The target is an ABM domain-containing protein from Micrococcales, and the sequence used here may be a single domain of it. Its binding site lay along a helical stretch and the adjoining loop and strand, where small and hydrophobic side chains alternated with charged ones. All structures and binding effects described here came from computation, and none should be taken as an experimental result.

Target sequence: MSIVVVARLFPKPGRKADFLAALEAASPAIHAERGCELYAGHEAPDGSLVLIEKWATQADLDAHAVGEPVLAYRAAKAEFEERPPVVEALVPLGYGDATRGTV

The starting design was an 89-residue minibinder that met the site with its first two helices: MSVSIVLNIVRKLVKGLKKIEKKHNVKFGVPFSAAFLDGVAQAGVAAETVEEWGEALEKTVDKEAKGYSKDVQKDIKKVLKKLLEELEN

Predicted complex (target, then binder):
Amino acid sequence: MSIVVVARLFPKPGRKADFLAALEAASPAIHAERGCELYAGHEAPDGSLVLIEKWATQADLDAHAVGEPVLAYRAAKAEFEERPPVVEALVPLGYGDATRGTV
Amino acid sequence: MSVSIVLNIVRKLVKGLKKIEKKHNVKFGVPFSAAFLDGVAQAGVAAETVEEWGEALEKTVDKEAKGYSKDVQKDIKKVLKKLLEELEN
Repeated sequence: MSIVVVARLFPKPGRKADFLAALEAASPAIHAERGCELYAGHEAPDGSLVLIEKWATQADLDAHAVGEPVLAYRAAKAEFEERPPVVEALVPLGYGDATRGTV
Repeated sequence: MSVSIVLNIVRKLVKGLKKIEKKHNVKFGVPFSAAFLDGVAQAGVAAETVEEWGEALEKTVDKEAKGYSKDVQKDIKKVLKKLLEELEN
């Protein structure tokens, strides 16, 4: 069963472009990981970022969480981050059409 | 501290966290591991000395690991202390 992750990310004032560059640089390796179905960053109106992820299985997400791509990303972005992300792991409800009822 | 130093410590921390999971039969979920590892990295890049990093990490454990038993929290702090001591030269 797929797992959806939502993370709110908090770039330092004036450092959002640097934070985004680190996220952009990390994205190809993360997208290549087993079970990565979505890893997509979004800008929020308040200047924070929202990352929405989808992983095919819990095991795939667990491997990602300690994988080299995300560890390198965490170290690379840390200077530009105001505070740690707020992260939620979610189980899709899967109502209705499978395409439109999930991310 | 440099990104290279911080990344090296984070890699070793992951290994320590896996041992703690086995020892206590617990699982560190993605919400915890993401916030905790970011907190470790942020404190590391901000710290000018190992001592400053260690002090910030005590607060990070207290904040992020408070949902786990006192024994788990103590073992996380032991791993961090050992890693920082090995770094200090």

Each step altered the template, meaning the best design up to that point.

The first step combined R11Y and D38E. R11, in the binder's first helix, had formed a salt bridge with target E68, while D38, in the second, had paired with target R74 and K77 and rested against P84 and P85. Predicted affinity decreased sharply, and no reliable bound arrangement emerged. Disturbing both charged anchors may have been too much, but the effects could not be separated.

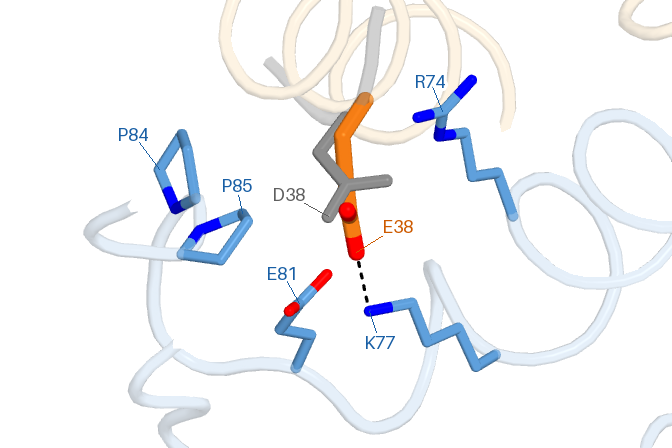
D38E near target R74, K77, E81, P84 and P85, with the old side chain gray, the new one orange and target residues blue. In every panel, a dashed line is a polar contact in that particular model; the description keeps to bonds found in a majority of the models.

L37E replaced a second-helix leucine that only grazed target A65, L71 and R74. Predicted affinity was essentially unchanged, and the template stayed. The glutamate formed a salt bridge with R74, but the bridge between binder K27 and target D62 disappeared, as did binder A34's contact with target V87. Gain and loss may have cancelled.

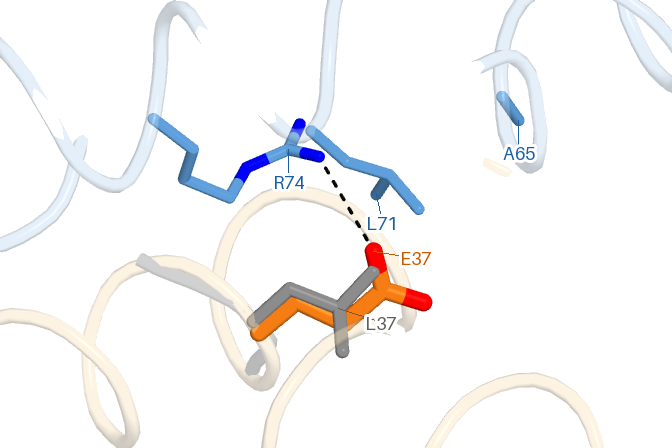
L37E with target A65, L71 and R74.

Next, L7V shortened a first-helix side chain that lay against target L71, A72 and A75. The variant was predicted to bind far more weakly. Valine reached only L71, and binder V14 and Q42 also lost contacts. Leucine's extra length was probably needed to cover this hydrophobic patch.

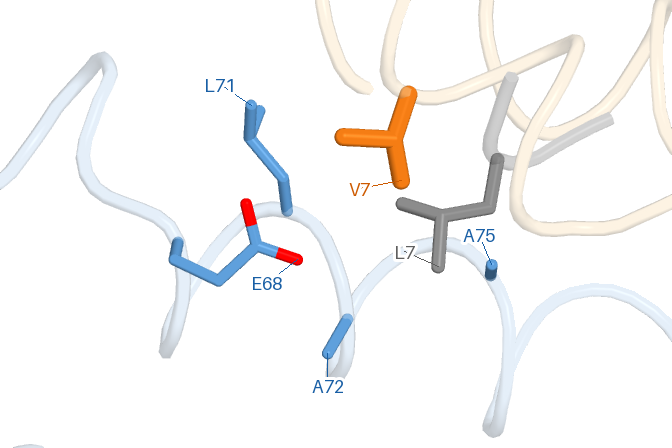
L7V with target E68, L71, A72 and A75.

V6I altered the neighboring binder position, where valine had made no consistent contact with the target. Predicted affinity increased, and the change entered the template. Isoleucine reached target A75, so one added carbon apparently widened the hydrophobic contact, outweighing the loss of binder A34's contact with target V87.

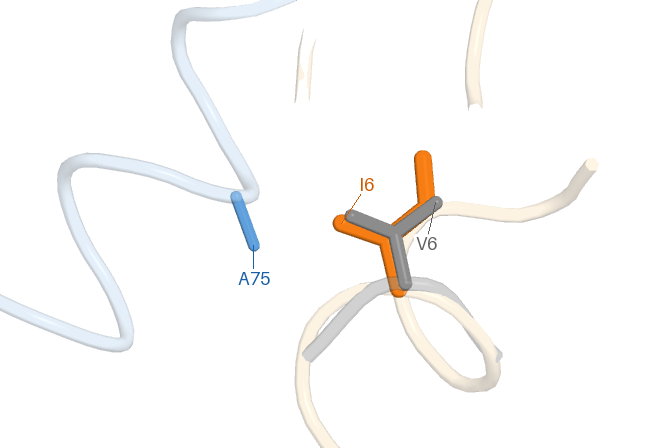
V6I with target A75.

L7N and K18F were then tried together in the first helix, where L7 covered target L71, A72 and A75 and K18 leaned on target V66. The pair was predicted to be very harmful. Phenylalanine kept the V66 contact, but asparagine touched only A75, and binder I6 and V10 lost their hold on the patch. A polar amide on a nonpolar surface was the likelier cause, although K18F was not tested separately.

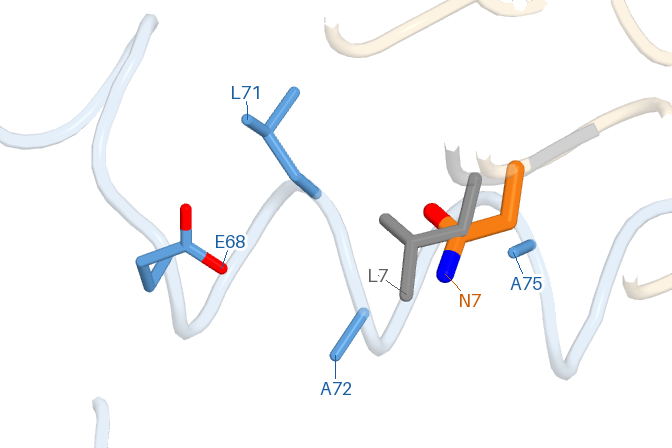
L7N with target E68, L71, A72 and A75.

Another step paired L37K with V45T. Binder L37 sat at the fringe of target A65, L71 and R74, and V45, farther along the second helix, met target A78 and E79. This design was predicted to bind much worse, and the complex could not be modelled with confidence. Lysine may have been repelled by R74, and threonine made a nonpolar contact more polar, but there was no dependable structure to test either idea.

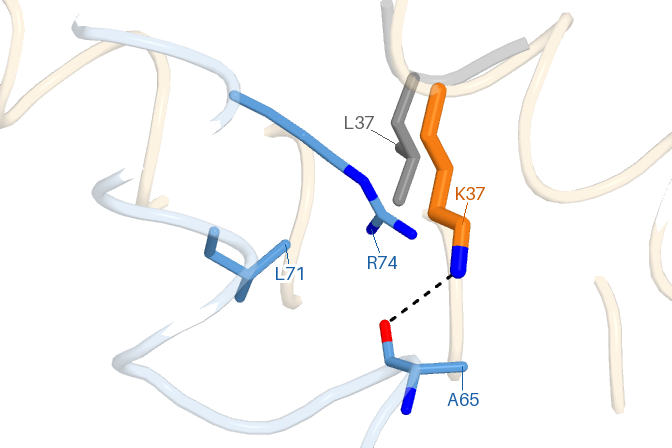
L37K with target A65, L71 and R74.

A35Q lengthened a second-helix residue that had just brushed target P84 and P85. It was predicted to be harmless but no real help, and was not kept. Glutamine lay against target V87 and hydrogen-bonded to its backbone. Such a bond replaces bonds to water, which may explain the lack of net gain.

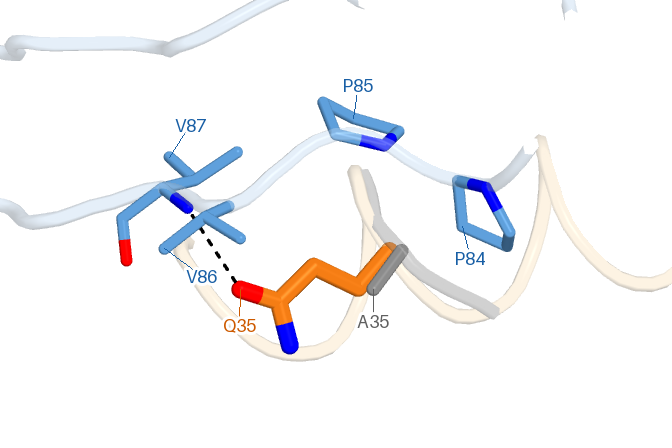
A35Q with target P84, P85, V86 and V87.

L7V was then applied to the template containing I6, again trimming the leucine that spanned target L71, A72 and A75. Predicted affinity decreased steeply. Valine scarcely reached L71 and A75, while binder I6 lost A75 and V14 lost L71. The larger neighbor evidently could not stand in for leucine, which seemed to help seat the whole helix.

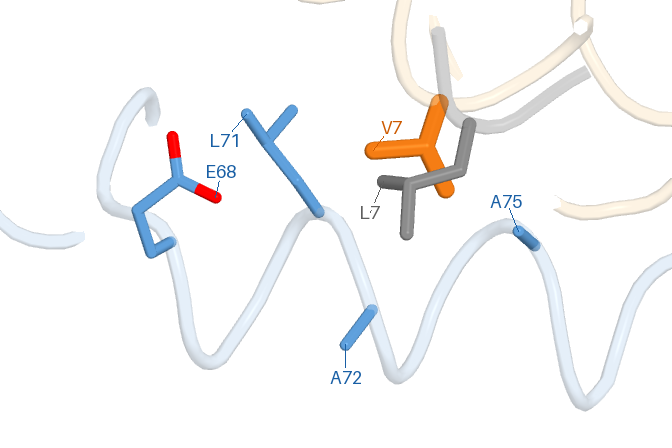
L7V with target E68, L71, A72 and A75.

R11Y came next with Q42H. Binder R11 had paired with target E68, and Q42, in the second helix, had lain across target A78, E81, R83 and P84, hydrogen-bonding to E81. The variant was predicted to bind more weakly. Tyrosine touched E68 and L71 without a salt bridge, and histidine retained only E81 and P84, without the hydrogen bond. Either loss could have contributed.

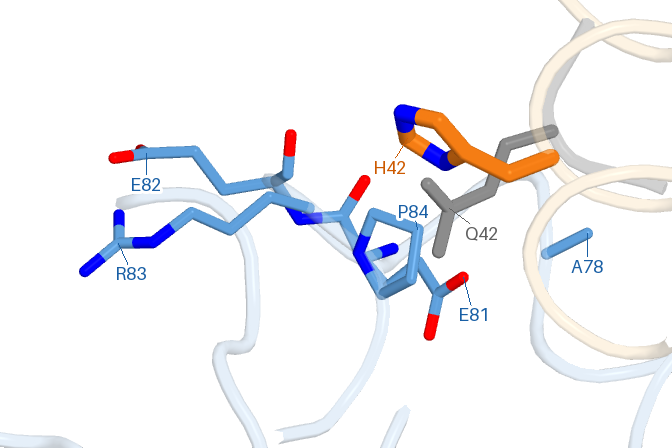
Q42H with target A78, E81, E82, R83 and P84.

D38N removed the charge from the binder aspartate that bridged target R74 and K77, close to the negatively charged E81. Predicted affinity decreased greatly. Asparagine still touched R74 and P85 and hydrogen-bonded to K77, but both salt bridges were gone. Because the two side chains are nearly the same size, the result pointed to charge: attraction to the basic pair apparently mattered more than any repulsion from E81.

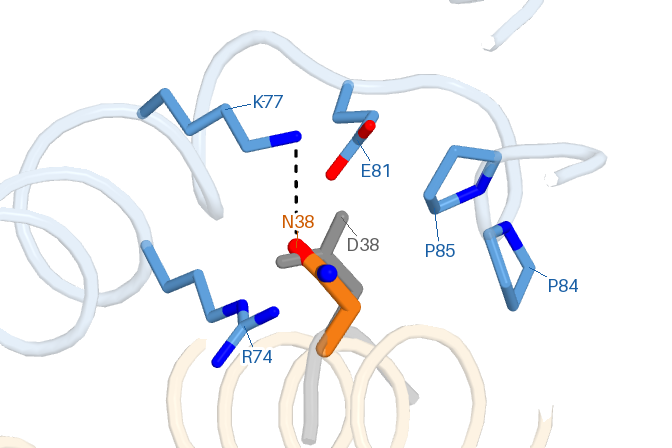
D38N with target R74, K77, E81, P84 and P85.

A41I and Q42L made the second helix more hydrophobic. Binder A41 had been in marginal contact with target R74 and A78, and Q42 had spanned A78, E81, R83 and P84. The design was predicted to bind about as well as the template, which was retained. Isoleucine met R74 and A75, and leucine kept glutamine's partners without its hydrogen bond. However, binder I6, L7 and V14 each lost a contact, suggesting that added bulk on one helix came at the other's expense.

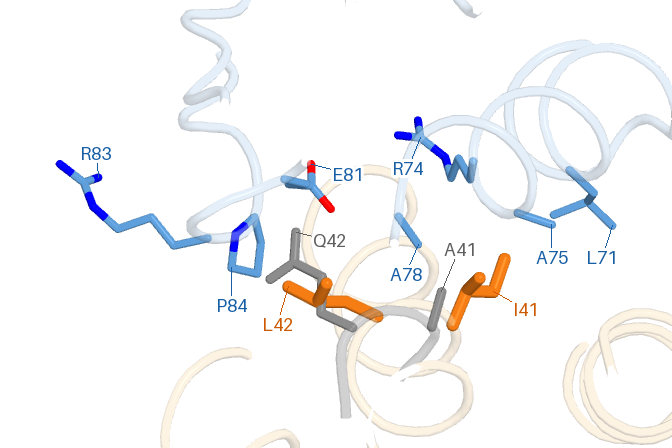
Q42L and A41I with target L71, R74, A75, A78, E81, R83 and P84.

The following step joined D38E to V45S, changing the binder's partner for target R74 and K77 and the valine resting on target A78 and E79. It was predicted to bind worse. Glutamate preserved both salt bridges but no longer touched P84, and serine kept valine's partners while offering less nonpolar surface. Either the longer acid or the smaller, polar serine could have been responsible.

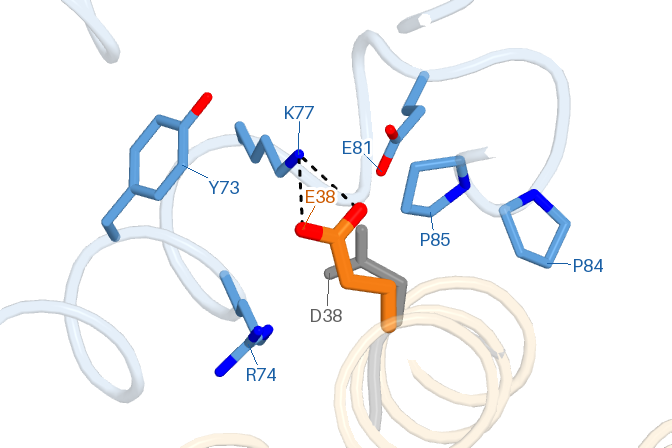
D38E with target Y73, R74, K77, E81, P84 and P85.

R11L and A41S replaced the binder arginine paired with target E68 and the alanine at the edge of target R74 and A78. Together they were predicted to be harmful. Leucine touched E68 but could not complement its charge, and serine stayed peripheral. Binder D38 also lay less snugly against target R74 and P84. The missing E68 bridge was a plausible cause, though serine may have played a part.

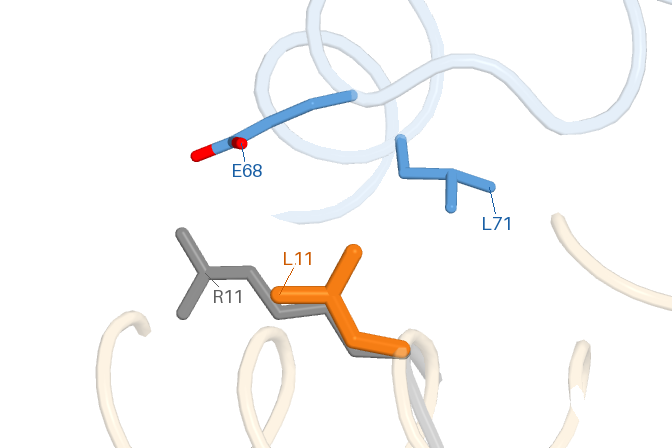
R11L with target E68 and L71.

R11Y was then made alone, again replacing the binder's salt-bridge partner for target E68. Predicted affinity decreased. Tyrosine settled against target L71 instead, and the other contacts held. With the change isolated, it appeared that an aromatic contact could not repay the lost ion pair, consistent with the earlier replacements of this arginine.

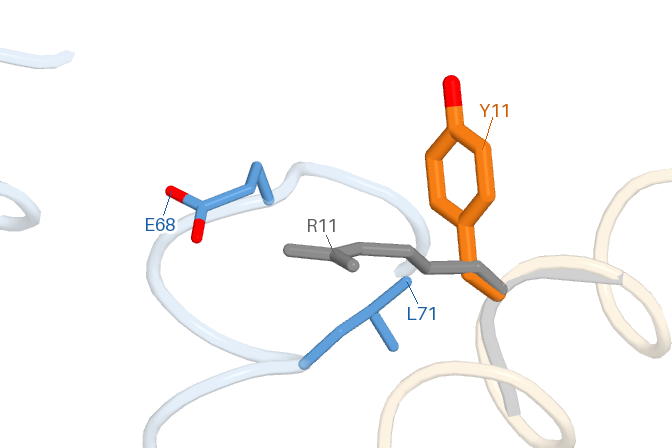
R11Y with target E68 and L71.

L7V was next combined with P31A. Binder L7 covered target L71, A72 and A75, while P31, in the second helix, lightly touched target V87 and A89. The result was predicted to bind much more weakly. Alanine met V87 and binder V30 gained contacts, but valine held only L71, and binder I6 and V14 again lost contacts with the patch. L7V alone had done similar damage, so it probably accounted for the decline.

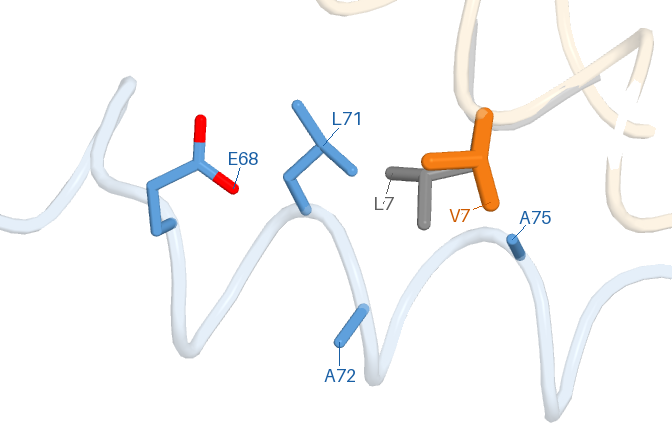
L7V with target E68, L71, A72 and A75.

A35Q returned alongside Q42M. Binder A35 had skimmed target P84 and P85, and Q42 had lain across A78, E81, R83 and P84 with a hydrogen bond to E81. This design was predicted to bind more tightly and became the template. Q35 bonded to the backbone of target V87, and methionine kept the old glutamine's partners without the hydrogen bond. Its flexible, nonpolar chain may have suited the alanine, the proline and the aliphatic parts of the charged residues. Since A35Q alone had been neutral, the predicted gain probably came from methionine or from the combination.

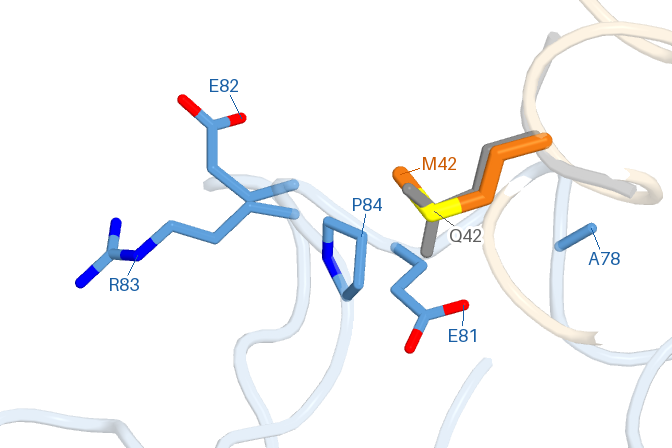
Q42M with target A78, E81, E82, R83 and P84.

G29S and E64Y changed binder positions in the loop before the second helix and in the third helix, neither of which had regularly touched the target. The pair was predicted to be helpful, and both changes were kept. Serine remained out of contact, whereas tyrosine reached target P84. Binder Q35 moved its hydrogen bond to the backbone of target P85, and V30 gained target A65. Aromatic rings often stack well against proline, which offered one explanation, but an effect of serine on the loop could not be excluded.

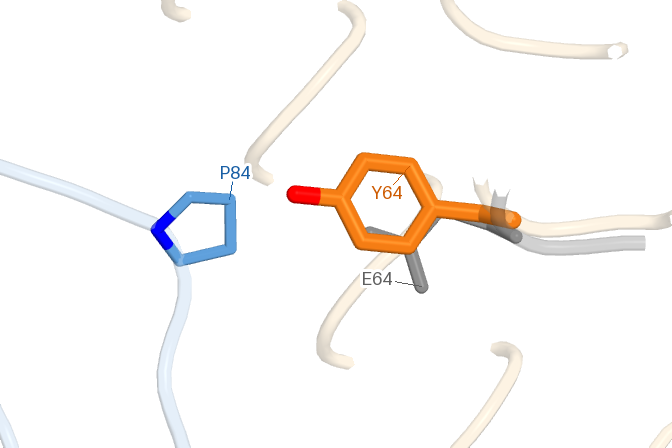
E64Y with target P84.

That design, carrying V6I, G29S, A35Q, Q42M and E64Y, was the best overall. It was predicted to bind far better than the starting design, with a confidently modelled interface.

Its sequence was: MSVSIILNIVRKLVKGLKKIEKKHNVKFSVPFSAQFLDGVAMAGVAAETVEEWGEALEKTVDKYAKGYSKDVQKDIKKVLKKLLEELEN

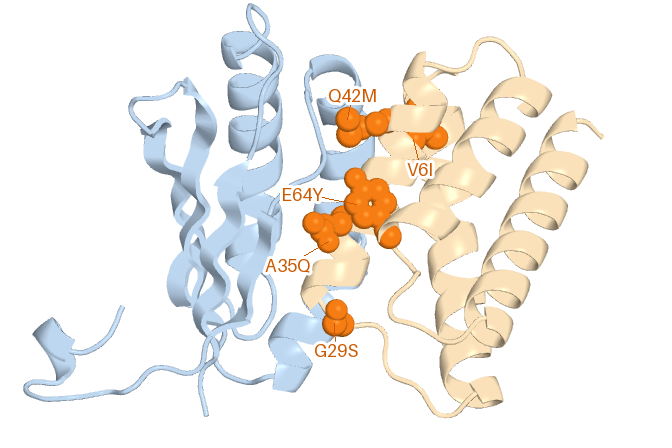
The final complex, with the target pale blue, the binder pale orange and side chains that differ from the start shown as orange spheres.

The predictions favored a binder that covered the target's hydrophobic patch at L71, A72 and A75 with leucine at position 7 and isoleucine at 6, backed by V3, V10 and V14. They also favored matched charges: arginine at binder position 11 for target E68, and aspartate at 38 for target R74 and K77. Along target A78 to P85, the best design used methionine at 42, valine at 45, glutamine at 35 and tyrosine at 64, though the evidence for these came from paired changes.

What the predictions most clearly disfavored was shortening binder L7 or removing the charge from D38 or R11. More tentatively, they argued against polar residues at 7 and 45, lysine at 37, glutamate at 38 and histidine at 42. An added salt bridge or hydrogen bond was not enough in itself, and predicted affinity increased only in designs that kept the hydrophobic patch covered and those charged anchors in place.